# Side-chain changes at an antibody Fv interface

The target is a CGCGG family rSAM-modified RiPP protein from Bacillales.

Target sequence: MHQDWSVDLEHNEYEYDKNLIIVDGIKAVEETAPGYYVNLVTASNFGNPDEYLTPLLIERFGKTIETKFIDQCGCGGYVLRVWKLK

Starting Fv, with VH and VL each numbered sequentially: VH: EVQLLESGGGLVQPGGSLRLSCAASGFTDDDYVDSWVRQAPGKGLEWVSSIIDGFDYTYYADSVKGRFTISRDNSKNTLYLQMNSLRAEDTAVYYCARWIRYDRETDEAEEVWGQGTTVTVSS VL: QAVLTQPASLSASPGASASLTCTLRSGISIHTQDVYWYQQKPGSPPQYLLRYRSDSDKQQGSGVPSRFSGSKDASANAGILLISGLQSEDEADYYCMIRANQSFVFGGGTKLTVL

Folding the sequences together gives this model.
Amino acid sequence: MHQDWSVDLEHNEYEYDKNLIIVDGIKAVEETAPGYYVNLVTASNFGNPDEYLTPLLIERFGKTIETKFIDQCGCGGYVLRVWKLK
Amino acid sequence: EVQLLESGGGLVQPGGSLRLSCAASGFTDDDYVDSWVRQAPGKGLEWVSSIIDGFDYTYYADSVKGRFTISRDNSKNTLYLQMNSLRAEDTAVYYCARWIRYDRETDEAEEVWGQGTTVTVSS
Amino acid sequence: QAVLTQPASLSASPGASASLTCTLRSGISIHTQDVYWYQQKPGSPPQYLLRYRSDSDKQQGSGVPSRFSGSKDASANAGILLISGLQSEDEADYYCMIRANQSFVFGGGTKLTVL
């Protein structure tokens, strides 16, 4: 379990495989301790993760999470913050 | 007024044991992480161990795994560090610290440190 | 295993600015990391100053003057603590920290001297 942390989902295979971003994003949320967040830093070529990743996270985790799109980092990736509530 | 107060430091021989205590007062019911951080004489800060409030999630630096145990007694509002198999390189000032998040939406957060307690491991 | 490297010392004049670097090694990008900064004066515990990830994602510690700020140098893979309008009381040791996996990693610290 992780406290507040970040995971790089933007480089290497993530540039070519949106499904891998989703799978590893779900894993990162599962590994986040209740009361804390993970920053999912996603590949820019798939656009804002609120359009494709956020709905899937909400479907999987429901009210046990809250999400917030933060910004686009200096590396070019999009930062989606996911709070683990429960 | 929030406060952390360490105690239990002292002089101990190599291979010995000590239990450090950190009494917390004035804190509200917020989400927090308690940590032990040590500083050897003339050296920098080294993280030792952390525990997440309300959960059994404990974490240790590799240098102390298997020798040190962090725990918390919520009825006494006290954090502990049980140190066994002490070595000369464990000689340091030991601080407890509490990271507190007050509000997720505003990112309001704070970290409170105690004054430290000195552990000396010497023959 | 992440390593944070800080210069051992830095000197600057009162009223000037000091730029304290914190270089992340071991293949992890500084862009993804929350960088935490601490001040420690002789004989005292460390004091939390601020957290910086980006200009839109940062947090100042309670009572910490606005002349303390965070930034990053992408080309050096480094976090930066900027102290403007240096005052004599800013003479201290400064540590950076990141939360790497399940561990806290501190830099070795920089002694700032204000002359």

All structures and changes in binding described here are computed predictions, and none has been measured.

## Trial 1: VL Y36E

VL Y36, in CDR-L1, only grazes target D4. The Y36E form is predicted to grip the target far less tightly than the reference, meaning the best design so far, here the starting Fv.

The variant cannot be placed on the target with confidence and is set aside. A plausible reason is that glutamate removes an aromatic ring while bringing negative charge close to an aspartate.

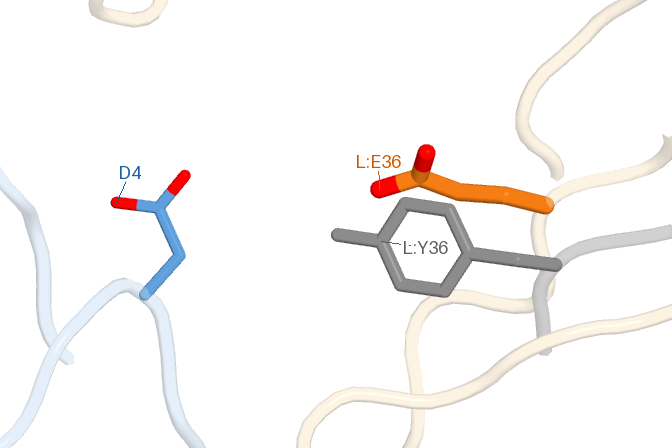
VL Y36E near target D4, with the old side chain in gray, the new one in orange and the target in blue. These views use one predicted model apiece and draw its polar contacts as dashes; the description keeps to bonds found in a majority of the models.

## Trial 2: VL S29F and VL N101R

VL S29, in CDR-L1, has no lasting target contact, and VL N101, in CDR-L3, brushes target H2. Per the model, the pair of changes probably boosts affinity, and this variant becomes the reference.

The phenylalanine rests against target H11, while the arginine lies against target W5 and forms a salt bridge with E31. Nearby contacts also shift, with both gains and losses. The longer side chains seem to reach unused surface, but this trial cannot divide the credit between them.

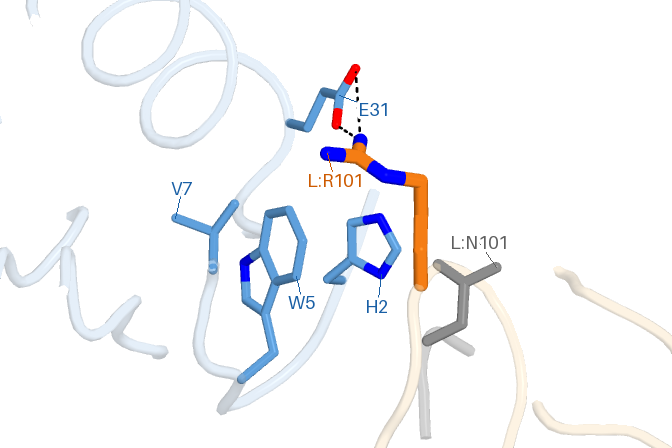
VL N101R with target H2, W5, V7 and E31.

## Trial 3: VL R53H

VL R53, in CDR-L2, forms a salt bridge with target D71 and touches V79, although it lies near the positive R81. The predicted binding outcome for R53H, compared with the reference, is a large loss.

Histidine merely skims target S6, N39 and V79. Being shorter and mostly neutral, it probably cannot replace the salt bridge, which appears to outweigh any repulsion from R81. Arginine stays.

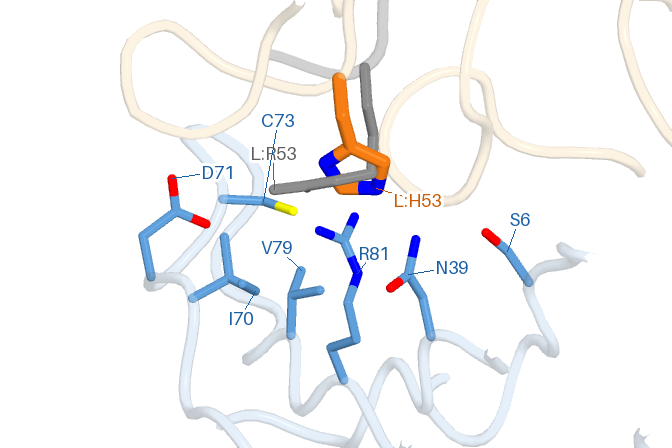
VL R53H with target S6, N39, D71, V79 and R81 among the residues shown.

## Trial 4: VL T32Y

VL T32, in CDR-L1, makes a backbone hydrogen bond to target S6 and sits against D8 and V41. For T32Y, the prediction is a large loss of affinity, so threonine is retained.

Tyrosine keeps those contacts, reaches target H11 and C75, and hydrogen-bonds to E10 and H11. Elsewhere, VH I52, VL H31 and VL R99 lose packing against target A33, C73 and Q3, respectively. The bulky ring may win local contacts at the expense of the wider fit.

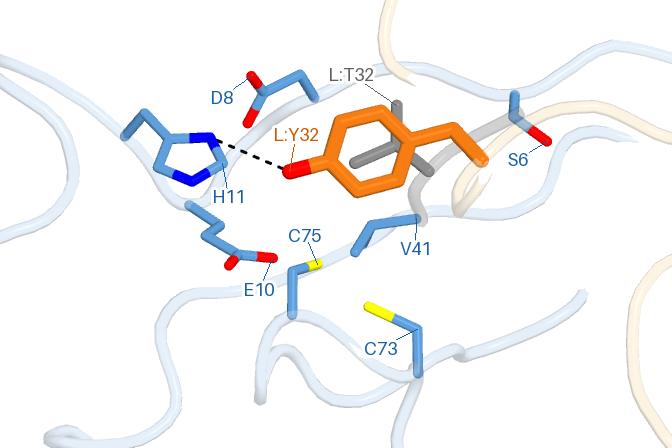
VL T32Y with target S6, D8, E10, H11, V41, C73 and C75.

## Trial 5: VH R101W

VH R101, in CDR-H3, forms a salt bridge with target D4 and leans on W83. The binder with R101W is expected to underperform the reference by a wide margin.

No reliable binding arrangement emerges, and the change is dropped. Tryptophan offers a broad packing surface, but it cannot supply the charge that pairs with D4, and its rigid rings may fit poorly.

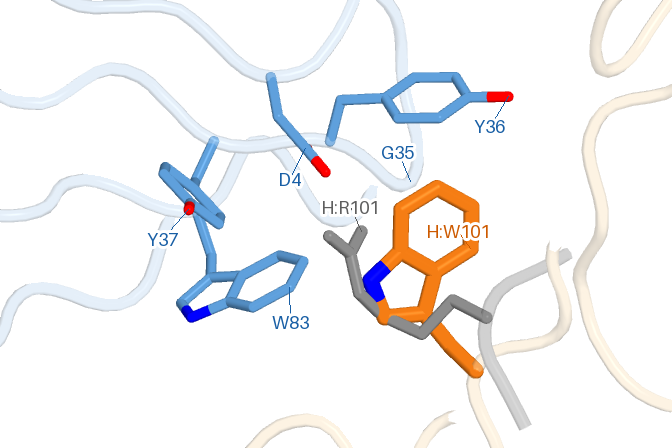
VH R101W with target D4, G35, Y36, Y37 and W83.

## Trial 6: VL D57L and VL R99K

VL D57, in CDR-L2, touches target I70 and forms a salt bridge with R81. VL R99, in CDR-L3, lies against target Q3 and hydrogen-bonds to it. The doubly changed form is predicted to grip the target much less tightly.

Its placement is uncertain, and neither change is kept. Leucine cannot pair with R81, and lysine has fewer hydrogen-bonding options than arginine, so either or both could be responsible.

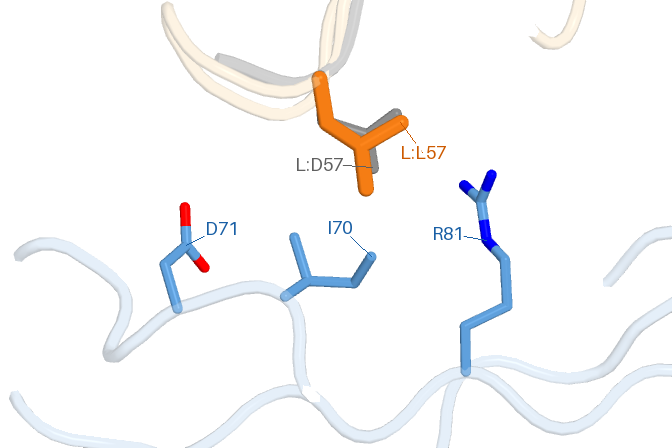
VL D57L with target I70, D71 and R81.

## Trial 7: VH R101E

This change reverses the charge of VH R101, the partner of target D4 and W83. Per the model, R101E probably lowers affinity sharply.

The binder adopts a different pose, in which glutamate has no stable target contact. Repulsion from D4 is a likely contributor. Together with the tryptophan result, this suggests that the position needs a positive side chain, and arginine remains.

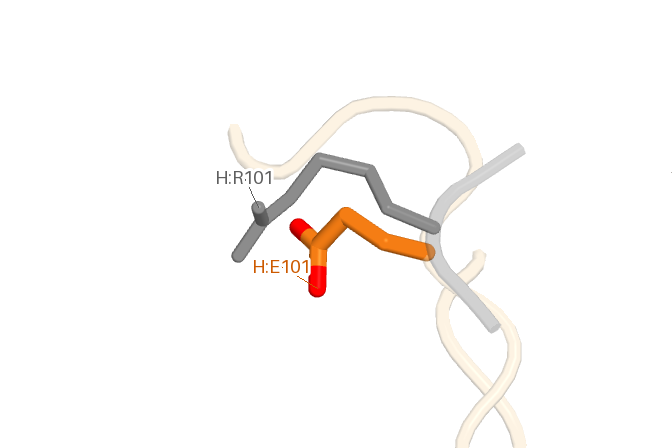
VH R101E, with the old binder laid onto the new pose and no target residue close enough to draw.

## Trial 8: VL F29K

VL F29 rests against target H11. Relative to the reference, the computed binding outcome for F29K is a loss.

Lysine still reaches H11, so the difference probably lies in the quality of the contact. A flat ring may suit the histidine better than a flexible, charged chain does. Phenylalanine is kept.

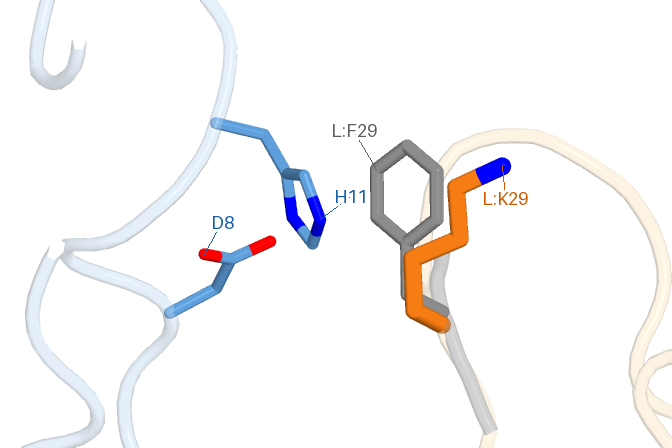
VL F29K with target D8 and H11.

## Trial 9: VL F104S

VL F104, in CDR-L3, sits against target Q3. The predicted outcome for F104S is a gain of affinity, and the variant becomes the reference.

Serine makes no persistent target contact here, so the contacts do not explain the gain. One possibility is that the large ring crowds the target's N-terminal segment.

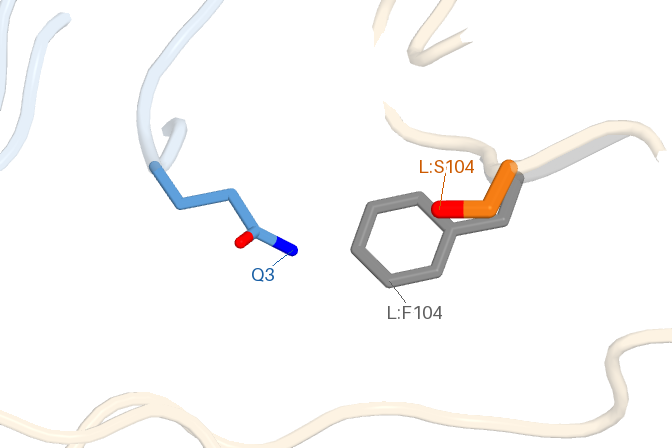
VL F104S with target Q3.

## Trial 10: VL H31W and VL R99T

VL H31, in CDR-L1, hydrogen-bonds to target E10 and touches H11, C73 and C75, while VL R99 engages target Q3. The binder with both changes roughly matches the reference in predicted binding and is not carried forward.

Tryptophan covers target G74 and C75, and threonine hydrogen-bonds to H2. VH Y59 also gains contact with target Q3, and VL M97 with target M1. The new contacts may offset the lost ones, or one change may mask the other's effect.

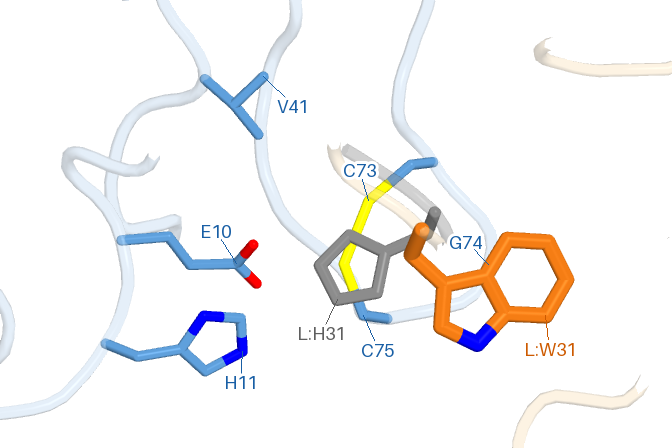
VL H31W with target E10, H11, V41, C73, G74 and C75.

## Trial 11: VL R51V

VL R51 is a framework residue whose positive charge lies close to that of target R81. The R51V form is modelled as gripping the target far less tightly, so arginine stays.

Valine has no consistent target contact, and VL R99 loses its hydrogen bond to target Q3. These differences hardly explain so large a loss. The arginine may support neighboring loops, a reason for caution when removing an apparent charge conflict.

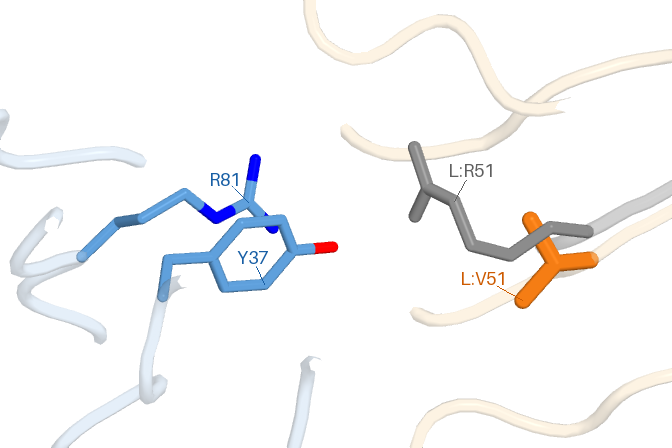
VL R51V with target Y37 and R81.

## Trial 12: VH F55W

VH F55, in CDR-H2, lies against target P34. Per the model, F55W probably leaves affinity about the same, and the reference stands.

Tryptophan preserves the packing and adds a hydrogen bond to the P34 backbone, while VH Y59 gains one to the backbone of target H2. Either ring seems to suit the proline. The extra bonds may do little more than replace bonds to water.

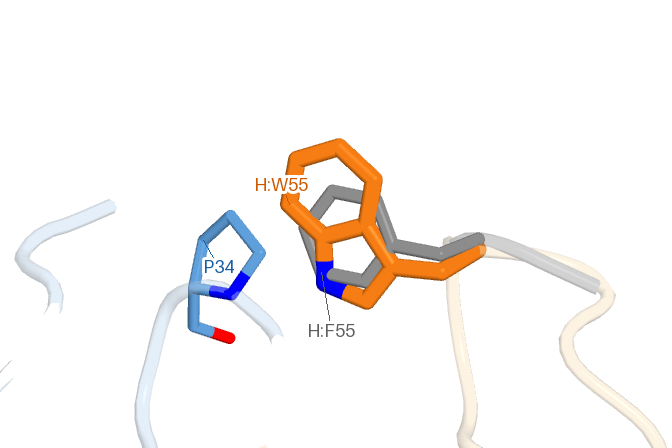
VH F55W with target P34.

## Trial 13: VH Y57K

VH Y57, also in CDR-H2, contacts target M1 and A33. With the reference as the comparison, the predicted binding outcome for Y57K is a loss.

Lysine only brushes M1, and the hydrogen bond from VL R99 to target Q3 disappears. The nonpolar methionine and alanine are probably better covered by a ring than by a charged chain. Tyrosine is retained.

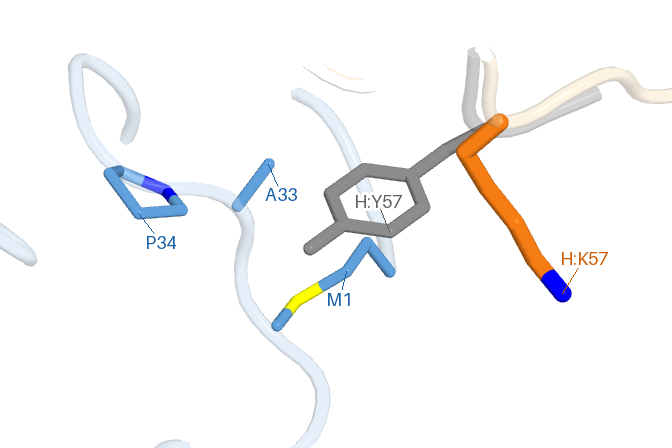
VH Y57K with target M1, A33 and P34.

## Trial 14: VL F29I

VL F29, which contacts target H11, is replaced this time by a branched aliphatic residue. For F29I, the model predicts a loss of affinity, and the change is dropped.

Isoleucine still touches H11, as lysine does. Since both fall short of phenylalanine, the preference seems to be for an aromatic face, with hydrophobicity alone insufficient.

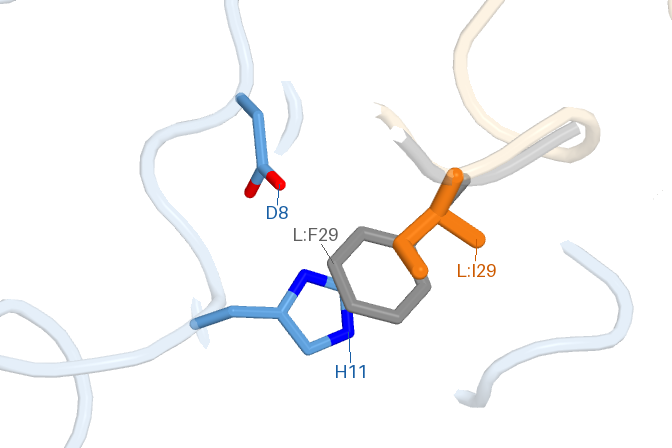
VL F29I with target D8 and H11.

## Trial 15: VL R101P

VL R101 lies against target H2 and W5 and forms a salt bridge with E31, near the like-charged K27. The binder with R101P is expected to bind less well than the reference.

Proline maintains the H2 and W5 contacts but gives up the salt bridge. That charge pair probably matters, although proline's restricted backbone could also strain CDR-L3. Arginine remains.

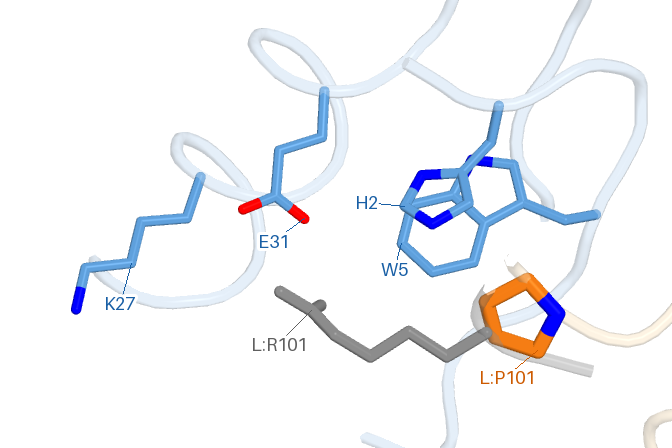
VL R101P with target H2, W5, K27 and E31.

## Trial 16: VL R99V

VL R99 both touches and hydrogen-bonds to target Q3. The R99V form is predicted to grip the target more tightly and becomes the reference.

Valine nestles against target H2 and W5. Around it, VH Y59 gains contact with target Q3, VH E111 meets target M1, and VL Y36 hydrogen-bonds to target H2. A compact side chain may let the target's N-terminus settle between VH and VL. The similarly sized threonine gives no net gain in trial 10, but it is polar and comes with a second change.

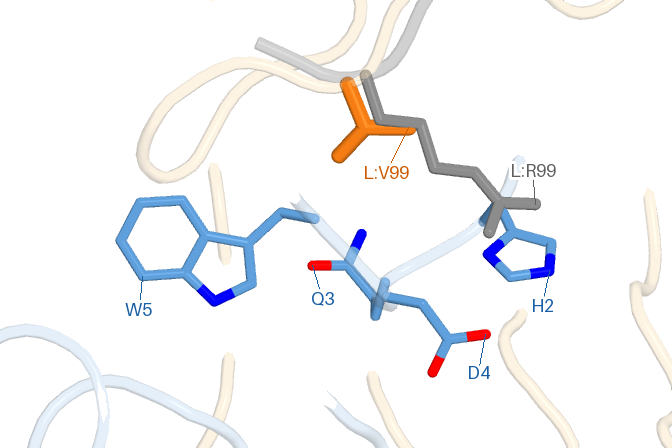
VL R99V with target H2, Q3, D4 and W5.

## Trial 17: VH I52L and VL V99R

VH I52, in CDR-H2, contacts target Q3 and Y36, and VL V99 contacts target H2 and W5. Per the model, these changes together probably lower affinity, and neither is kept.

Leucine has the same partners as isoleucine. Arginine keeps H2 and W5 and regains Q3, but packing is lost between VH V37 and target M1, and between VL T32 and target S6. Trial 16 points to arginine's bulk as a likely cause, though leucine may contribute.

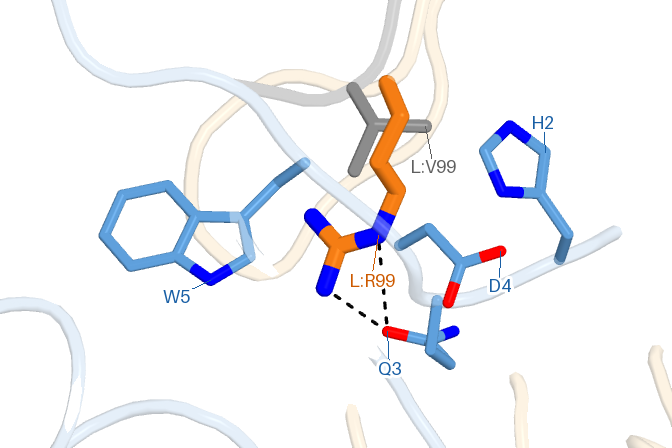
VL V99R with target H2, Q3, D4 and W5.

## The best design and what the target wants

The best design in the series is that of trial 16. It carries VL S29F, R99V, N101R and F104S with VH unchanged, and is predicted to bind far better than the start, through a confidently modelled interface.

Its sequence: VH: EVQLLESGGGLVQPGGSLRLSCAASGFTDDDYVDSWVRQAPGKGLEWVSSIIDGFDYTYYADSVKGRFTISRDNSKNTLYLQMNSLRAEDTAVYYCARWIRYDRETDEAEEVWGQGTTVTVSS VL: QAVLTQPASLSASPGASASLTCTLRSGIFIHTQDVYWYQQKPGSPPQYLLRYRSDSDKQQGSGVPSRFSGSKDASANAGILLISGLQSEDEADYYCMIVARQSSVFGGGTKLTVL

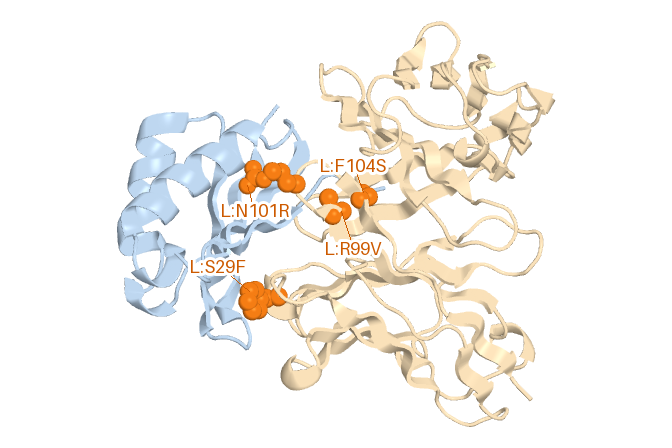
The whole final complex, with the target in pale blue, the binder in pale orange and the side chains that differ from the start as orange spheres.

The predictions favor arginines facing the target's acidic residues: VH R101 at D4, VL R53 at D71 and VL R101 at E31. Each also lies against a nonpolar or aromatic neighbor. VL D57 pairs with target R81 and VH R104 with target E66, although no trial isolates either.

They also favor aromatic rings at VL 29, against target H11, and at VH 57, beside target A33 and P34. At VH 55, phenylalanine and tryptophan serve about equally. Near the target's N-terminus, the smaller VL V99 and VL S104 are preferred, and target M1 sits among residues of both chains.

The changes to avoid, by these predictions, are those that break the salt bridges, put an acid near target D4, add a bulky ring at VL 32 or trade the framework VL R51 for valine. Added contacts are favored only when they suit the fit of the whole interface.